The binder covers a patch of ribosome-binding factor A from Parasynechococcus marenigrum where strands and helices meet. The strands offer methionine and phenylalanine side chains alongside serine hydroxyls, and the helices add isoleucines and a histidine, so the surface mixes nonpolar groups with hydrogen-bonding partners.

Target sequence: MAQGRRVERVAALIRKETSELLINGIRDERVHQGMVSITNVEVSGDLQHCKIFVSIFGDEASQLQVMEGLQAASGYLKGELGRRLQMRRAPDVVFQLDRGIERGTSVLGLLNKLEDERKERGEIPAGSDELPAE

Starting minibinder, 83 residues: HFSFEEFARVFGKYTDDPEVKEAMEKIARKFDEVFAKVRGNKRLEQKLKFYTHTAFLDVLQGESPREVVRRALREAEEVLAEQ

Co-folded model of the target and the binder:
């Protein structure tokens, strides 16, 4: 049975319940400034964290509004997910924007990715050592 | 003026496959019809937007156009039944 099956089941339930909450459970009007779909849910093995990937149809301002609304609602979602899935400790919820469709459809996007790789080598210059941790 | 046909036109830019484009257009026409019937019910309007967005992503990512259309049309009828 293993923890992997439990993690997959919990992820599927989170996807289902979060989809319902996105449709008519979140009151923050920013969430409805664009059209939102869930593309993936990742749950940590200890069930303490989940990452919900979303696709948002709308201009850049609408995408920002939706992401801000989702982030503001993450505590509410954690509580609702805990109640709906009957979990003693619901996972912390983090939303991430999924831009995969935009990246996969353009030759110019591929060419820009190659140029970004050149920039990336420049971002690790001899003068900028690894981590300015202080 | 929100329109599922305009939505399908925008998403159609991400494919050259006419079968995928036709599927999106078919879904959009049905969903525009249902949207007009449920206008004013924000919950049902949001369901239609969610289902359409998901369907277009699914077919762009390789799910069968025929299967996606069938599922979306069934979802549209479910929305009408909830009215």
């Amino acid at each position: 049975m293993a923890q992997g099956r439990r993690v997959e089941r919990v992820a599927a339930l989170i996807r289902k319940e979060t989809s319902e909450l996105l449709i008519n459970g979140i009151r923050d009007e920013r969430v409805h400034q664009g059209m939102v779909s869930i593309t993936n849910v990742e749950v940590s093995g200890d069930l303490q964290h989940c990452k919900i990937f979303v696709s948002i149809f709308g201009d850049e301002a609408s995408q920002l509004q939706v992401m801000e609304g989702l982030q503001a609602a993450s505590g509410y979602l954690k509580g609702e997910l805990g109640r709906r899935l009957q979990m003693r400790r619901a996972p912390d919820v983090v939303f991430q924007l999924d831009r995969g469709i935009e990246r996969g459809t353009s030759v110019l996007g591929l060419l820009n990715k190659l140029e970004d790789e050149r920039k990336e080598r420049g971002e690790i210059p001899a003068g900028s050592d690894e981590l300015p941790a202080e | 003026h929100f329109s599922f046909e305009e939505f399908a036109r925008v998403f159609g830019k991400y494919t050259d496959d006419p079968e995928v484009k036709e599927a999106m257009e078919k879904i959009a026409r049905k969903f525009d019809e249902v949207f007009a019937k449920v206008r004013g019910n924000k919950r049902l309007e949001q369901k239609l937007k969610f289902y359409t967005h998901t369907a277009f992503l699914d077919v762009l990512q390789g799910e069968s156009p025929r299967e996606v259309v069938r599922r979306a049309l069934r979802e549209a009828e479910e929305v009408l039944a909830e009215q």

The binder engages mainly through helices 1 and 3, and every substitution below is in the binder. All structures and outcomes are computed rather than measured, with each design judged on its predicted interface.

## Design 1: p.Phe50Glu and p.Leu57Met

In silico, p.Phe50Glu with p.Leu57Met lowers affinity relative to the starting design, which is retained. In helix 3, Phe50 originally rests against target Ser19, Ile23, Val36 and Ser37, and Leu57 against target Ile101. The variant cannot be placed reliably. Burying a carboxylate among nonpolar groups is a plausible cost, although the two substitutions are not separated.

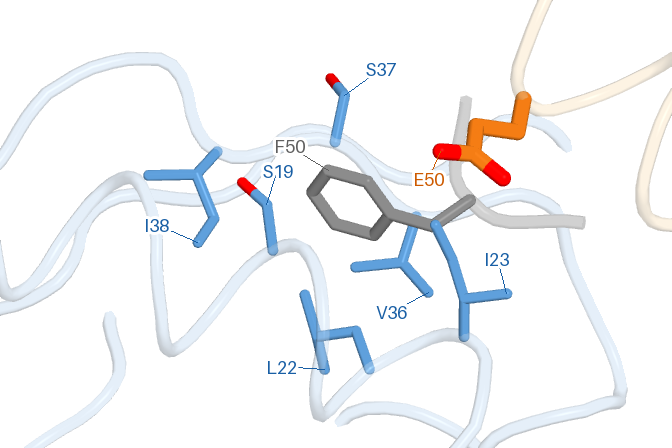
Substitution p.Phe50Glu near target Ser19, Ile23 and Val36, with the old side chain gray, the new one orange and target residues blue. Only one of the repeated predictions is pictured each time, with dashes for its possible hydrogen bonds; the text counts only contacts that most of the models share.

## Design 2: p.Arg43Asn

Against the starting design, p.Arg43Asn likely ties on predicted binding and is not kept. Either side chain at this helix 3 position touches target Asn24, suggesting that the contact needs neither arginine's length nor its charge.

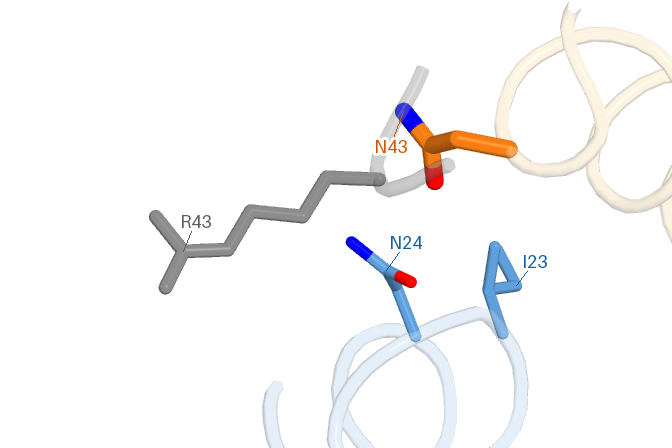
Substitution p.Arg43Asn beside target Ile23 and Asn24.

## Design 3: p.Gln46Arg

The binder with p.Gln46Arg is predicted to outbind the starting design and becomes the best design so far. Gln46, in helix 3, only leans on target His32. Arginine keeps that contact and adds hydrogen bonds to target Asn24 and the Ile23 backbone. Its longer reach and guanidinium donors probably account for the gain.

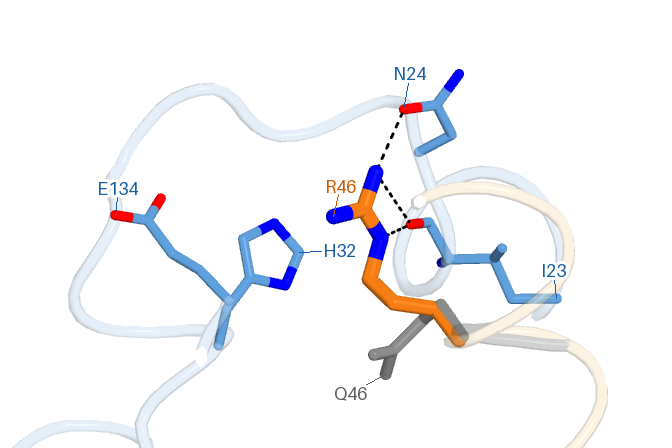
Substitution p.Gln46Arg near target Ile23, Asn24 and His32, with the old binder superposed on the new pose.

## Design 4: p.Tyr14Phe

For the binder carrying p.Tyr14Phe, modelled association is on par with the best design so far, and tyrosine stays. In that design, Tyr14 of helix 1 contacts target Ser106 and Val107, hydrogen bonding to the latter's backbone. Phenylalanine lacks the hydroxyl and, in a shifted pose, meets target Thr105 and Leu108. The new packing may offset the lost bond.

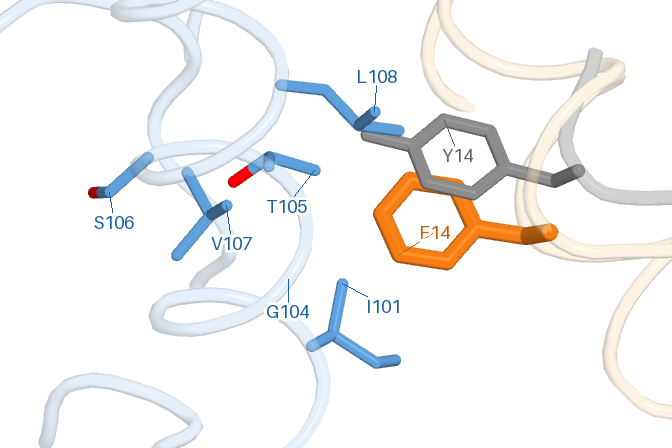
Substitution p.Tyr14Phe beside target Thr105, Ser106, Val107 and Leu108.

## Design 5: p.Arg46Ala

Variant p.Arg46Ala is predicted to be a severely compromised binder beside the best design so far, so Arg46 stays. No dependable pose emerges. A methyl group cannot reproduce arginine's hydrogen bonds to target Ile23 and Asn24 or its reach toward His32, which suggests that these interactions help anchor helix 3.

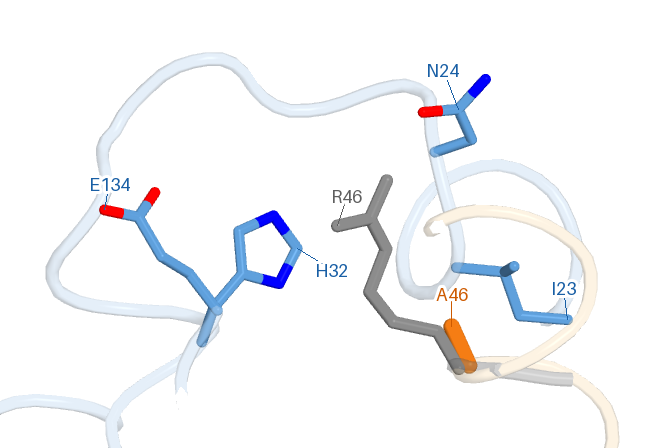
Substitution p.Arg46Ala, superposed on the earlier pose, near target Ile23, Asn24 and His32.

## Design 6: p.Lys47Phe

Modelling indicates that p.Lys47Phe leaves the interface about as strong as in the best design so far, and it is not adopted. Both residues lie against target Ile23 from helix 3. The binder shifts, however, and Arg46 loses its bond to the target Ile23 backbone while His53 leaves target Phe57. These losses may cancel any benefit from the ring.

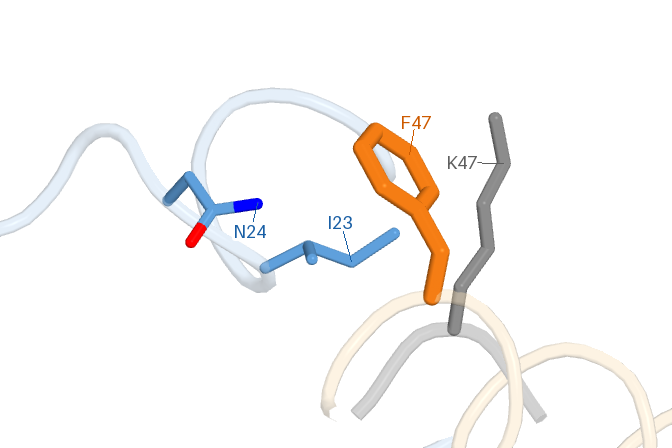
Substitution p.Lys47Phe beside target Ile23 and Asn24.

## Design 7: p.Phe50Met

The p.Phe50Met variant's computed affinity improves greatly over the best design so far, and Met50 is carried forward with Arg46. Methionine retains target Ser19 and Ile23 but exchanges Val36 and Ser37 for Leu22. The pose adjusts, costing binder His53 its hydrogen bond to target Ser55. A flexible nonpolar chain may fit against the target helix better than a rigid ring.

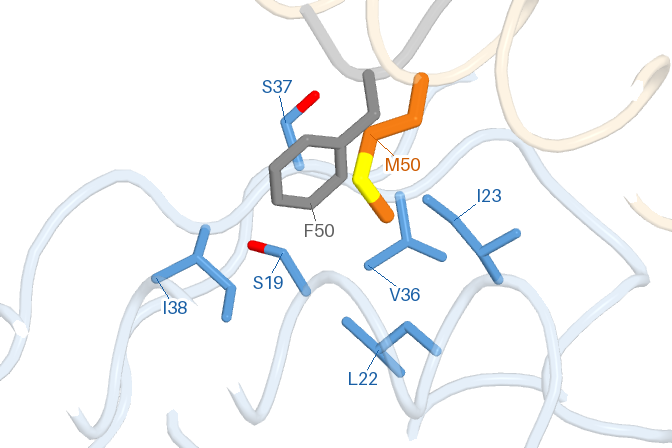
Substitution p.Phe50Met among target Ser19, Leu22, Ile23, Val36 and Ser37.

## Design 8: p.Tyr14Ala and p.Arg46Lys

Against the best design so far, p.Tyr14Ala with p.Arg46Lys loses heavily on predicted binding and is discarded. The pose moves, and Ala14 has no stable partner where tyrosine touched target Thr105. Lys46 still touches target Ile23 and hydrogen bonds to His32, but lacks arginine's bond to the Ile23 backbone. Either loss could contribute.

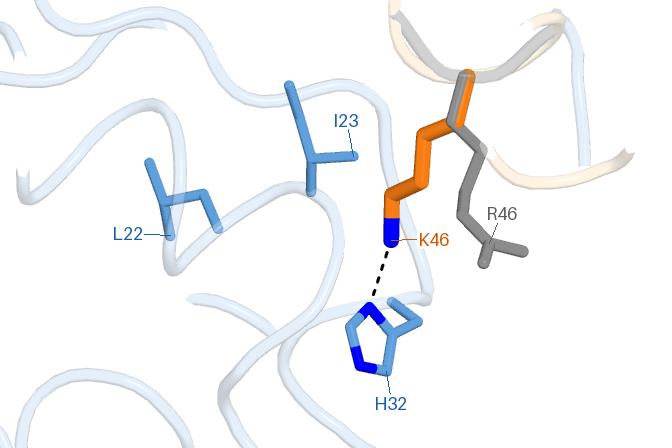
Substitution p.Arg46Lys near target Leu22, Ile23 and His32, with the old binder superposed on the new pose.

## Design 9: p.Met50Trp and p.Leu57Val

The binder with p.Met50Trp and p.Leu57Val is expected to fall far short of the best design so far, and neither is kept. Trp50 contacts target Leu22, Ile23 and Val36, leaving Ser19, while Val57 still reaches target Ile101. In the altered pose, binder His53 and Thr54 each lose a hydrogen bond to target Ser37. The bulky indole may displace helix 3, though valine could share responsibility.

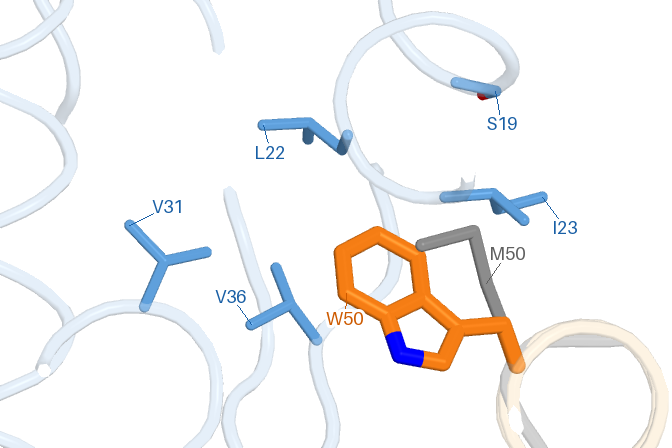
Substitution p.Met50Trp near target Leu22, Ile23 and Val36, with the old binder superposed on the new pose.

## Design 10: p.Lys49Tyr

For the binder carrying p.Lys49Tyr, predicted association is strongly disfavored relative to the best design so far, so lysine remains. Both side chains contact target Met35 from helix 3, but with tyrosine present, binder His53 no longer packs against that methionine. The ring may disturb their arrangement, although the contacts hardly explain so large a decline.

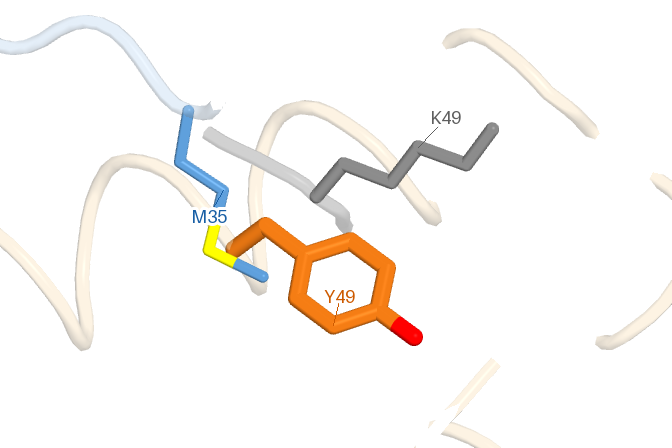
Substitution p.Lys49Tyr beside target Met35.

## Design 11: p.His53Asn

Variant p.His53Asn is modelled as a much poorer binder than the best design so far and is set aside. From helix 3, His53 spans target Met35, Ser37, Ser55, Ile56 and Phe57, hydrogen bonding to Ser37 and the Met35 backbone. Asparagine keeps those bonds and adds one to the target Ser55 backbone, but loses packing against Ser55 and Ile56. The repositioned binder gains other contacts too, including a Met50 backbone bond to target Ser37. The imidazole's fit therefore seems to matter more than extra hydrogen bonds.

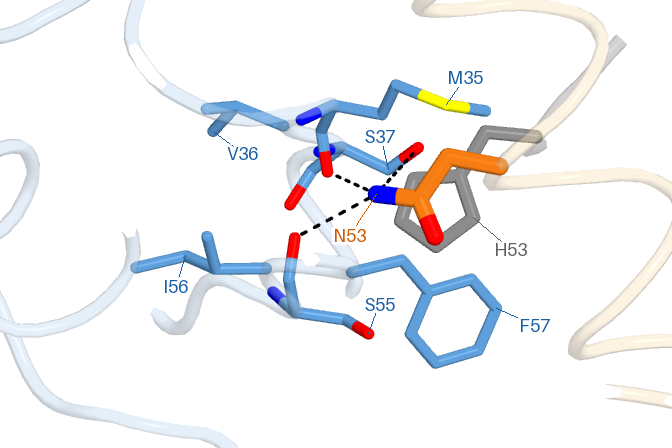
Substitution p.His53Asn among target Met35, Ser37, Ser55, Ile56 and Phe57.

## Design 12: p.Met50Asn and p.Gln61Met

Modelling indicates that p.Met50Asn with p.Gln61Met greatly weakens the interface relative to the best design so far, and both are dropped. Asn50 only grazes target Ile23 and the stretch from Gly34 to Ser37, while Met61, in helix 3, gives up glutamine's contact with target Ile101. The pose shifts, and binder Arg46 loses its bond to the target Ile23 backbone. Reduced nonpolar packing at position 50 is a plausible cause, but is not isolated.

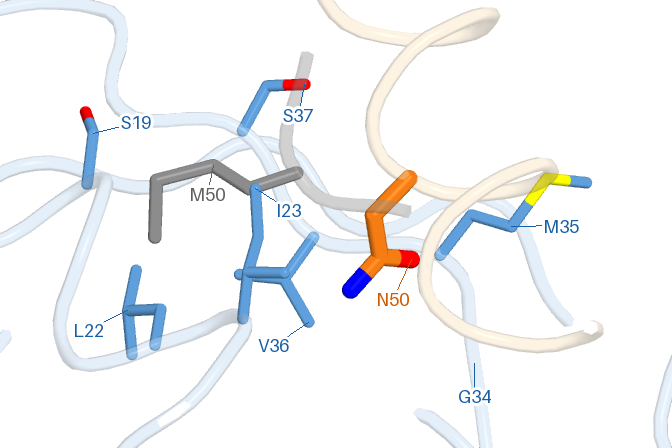
Substitution p.Met50Asn near target Leu22, Ile23, Met35 and Ser37.

## Design 13: p.Phe7Asp and p.Arg46Lys

In silico, p.Phe7Asp with p.Arg46Lys sharply reduces affinity relative to the best design so far, which stands. The variant has no reliable pose. Aspartate puts a charge where Phe7 of helix 1 covered target Met35 and Phe57, and lysine may again miss the target Ile23 backbone. Their separate costs are unknown.

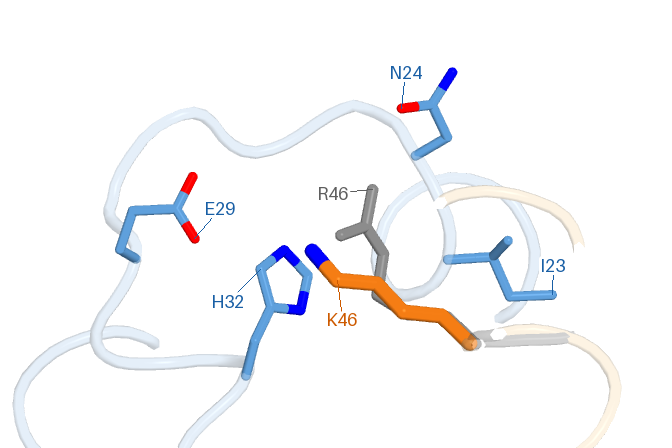
Substitution p.Arg46Lys, superposed on the earlier pose, near target Ile23, Asn24, Glu29 and His32.

## Design 14: p.Phe11Asp and p.Lys49Gly

Against the best design so far, p.Phe11Asp with p.Lys49Gly loses by a wide margin on predicted binding and is not retained. Position 11, in helix 1, trades packing against target Phe57 for a salt bridge with target Arg103. Gly49 scarcely reaches target Met35, and glycine also tends to destabilize helices. The ion pair apparently cannot repay the combined losses.

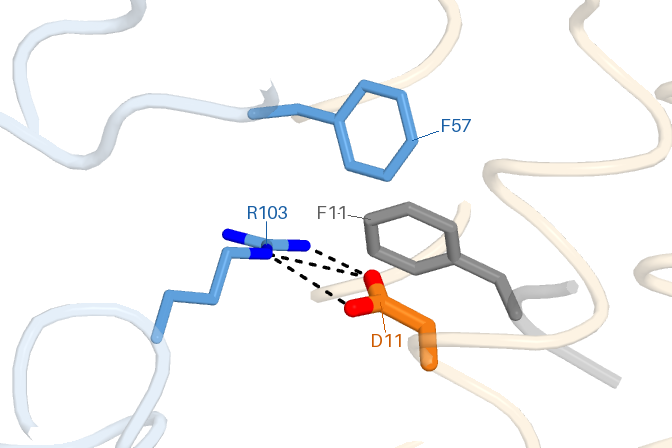
Substitution p.Phe11Asp near target Phe57 and Arg103.

## Design 15: p.Lys13Tyr

The binder with p.Lys13Tyr is predicted to match the best design so far and is not carried forward. Lys13, in helix 1, has no persistent partner, whereas tyrosine touches target Lys113 and hydrogen bonds to Glu117. The shifted pose pairs binder Glu6 with target Arg118, but also brings Glu6 near target Glu123 and binder Arg9 near target Arg121. Repulsion between these like charges may offset the gains.

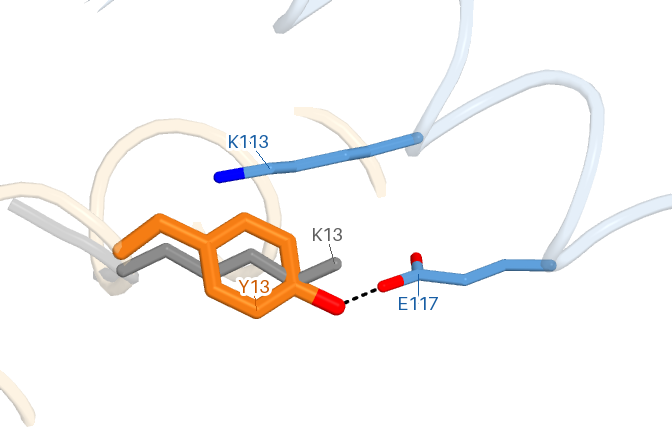
Substitution p.Lys13Tyr near target Lys113 and Glu117, with the old binder superposed on the new pose.

## Design 16: p.Phe7Val and p.Phe11Tyr

For the binder carrying p.Phe7Val and p.Phe11Tyr, computed association is strongly favored over the best design so far, and both are kept. Val7 preserves contact with target Met35 and Phe57, and Tyr11 with target Phe57. Binder Phe4 now reaches target Met35, and binder Tyr14 reaches target Glu102. A smaller residue at position 7 may let helix 1 settle better, but neither substitution can be credited alone.

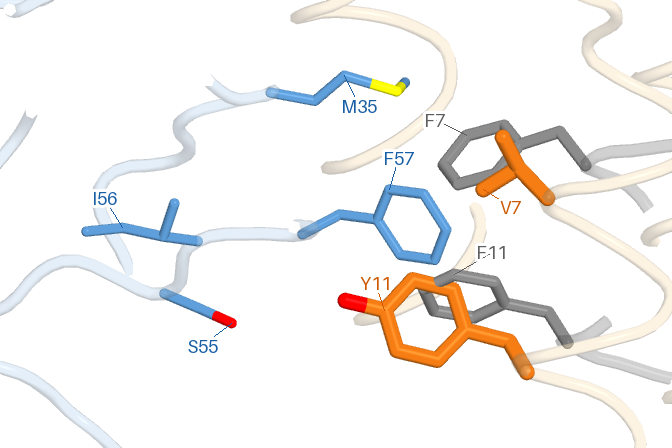
Substitutions p.Phe7Val and p.Phe11Tyr near target Met35, Ser55, Ile56 and Phe57.

## The resulting interface

The best design overall combines p.Phe7Val, p.Phe11Tyr, p.Gln46Arg and p.Phe50Met. Its interface is confidently modelled, and its predicted binding is far better than that of the start.

Final sequence: HFSFEEVARVYGKYTDDPEVKEAMEKIARKFDEVFAKVRGNKRLERKLKMYTHTAFLDVLQGESPREVVRRALREAEEVLAEQ

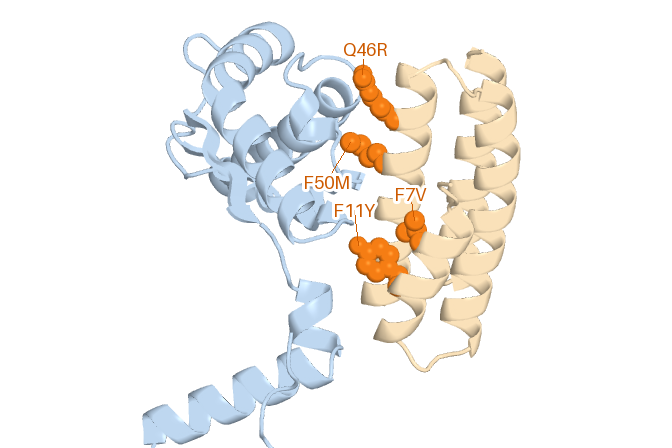
The final complex, with the target pale blue, the binder pale orange and side chains that differ from the start as orange spheres.

On binder helix 3, the predictions favor arginine at 46 to hydrogen bond with the target Ile23 backbone, flexible nonpolar methionine at 50 against target Leu22 and Ile23, and histidine at 53 across the target strands. In support, Lys49 lies against target Met35, Thr54 bonds to target Ser37 and Leu57 covers target Ile101. On helix 1, they favor uncharged packing over target Met35 and Phe57, best supplied here by Val7 together with Tyr11. The single substitutions tried at binder positions 13, 14, 43 and 47 make little difference.

The predictions disfavor alanine at 46, tyrosine at 49 and asparagine at 53. With less certainty, because the evidence comes from paired substitutions, they also argue against aspartate at 7 or 11, lysine at 46, glycine at 49, and charged, polar or very bulky residues at 50. Added hydrogen bonds or salt bridges do not appear to compensate when this central packing is lost.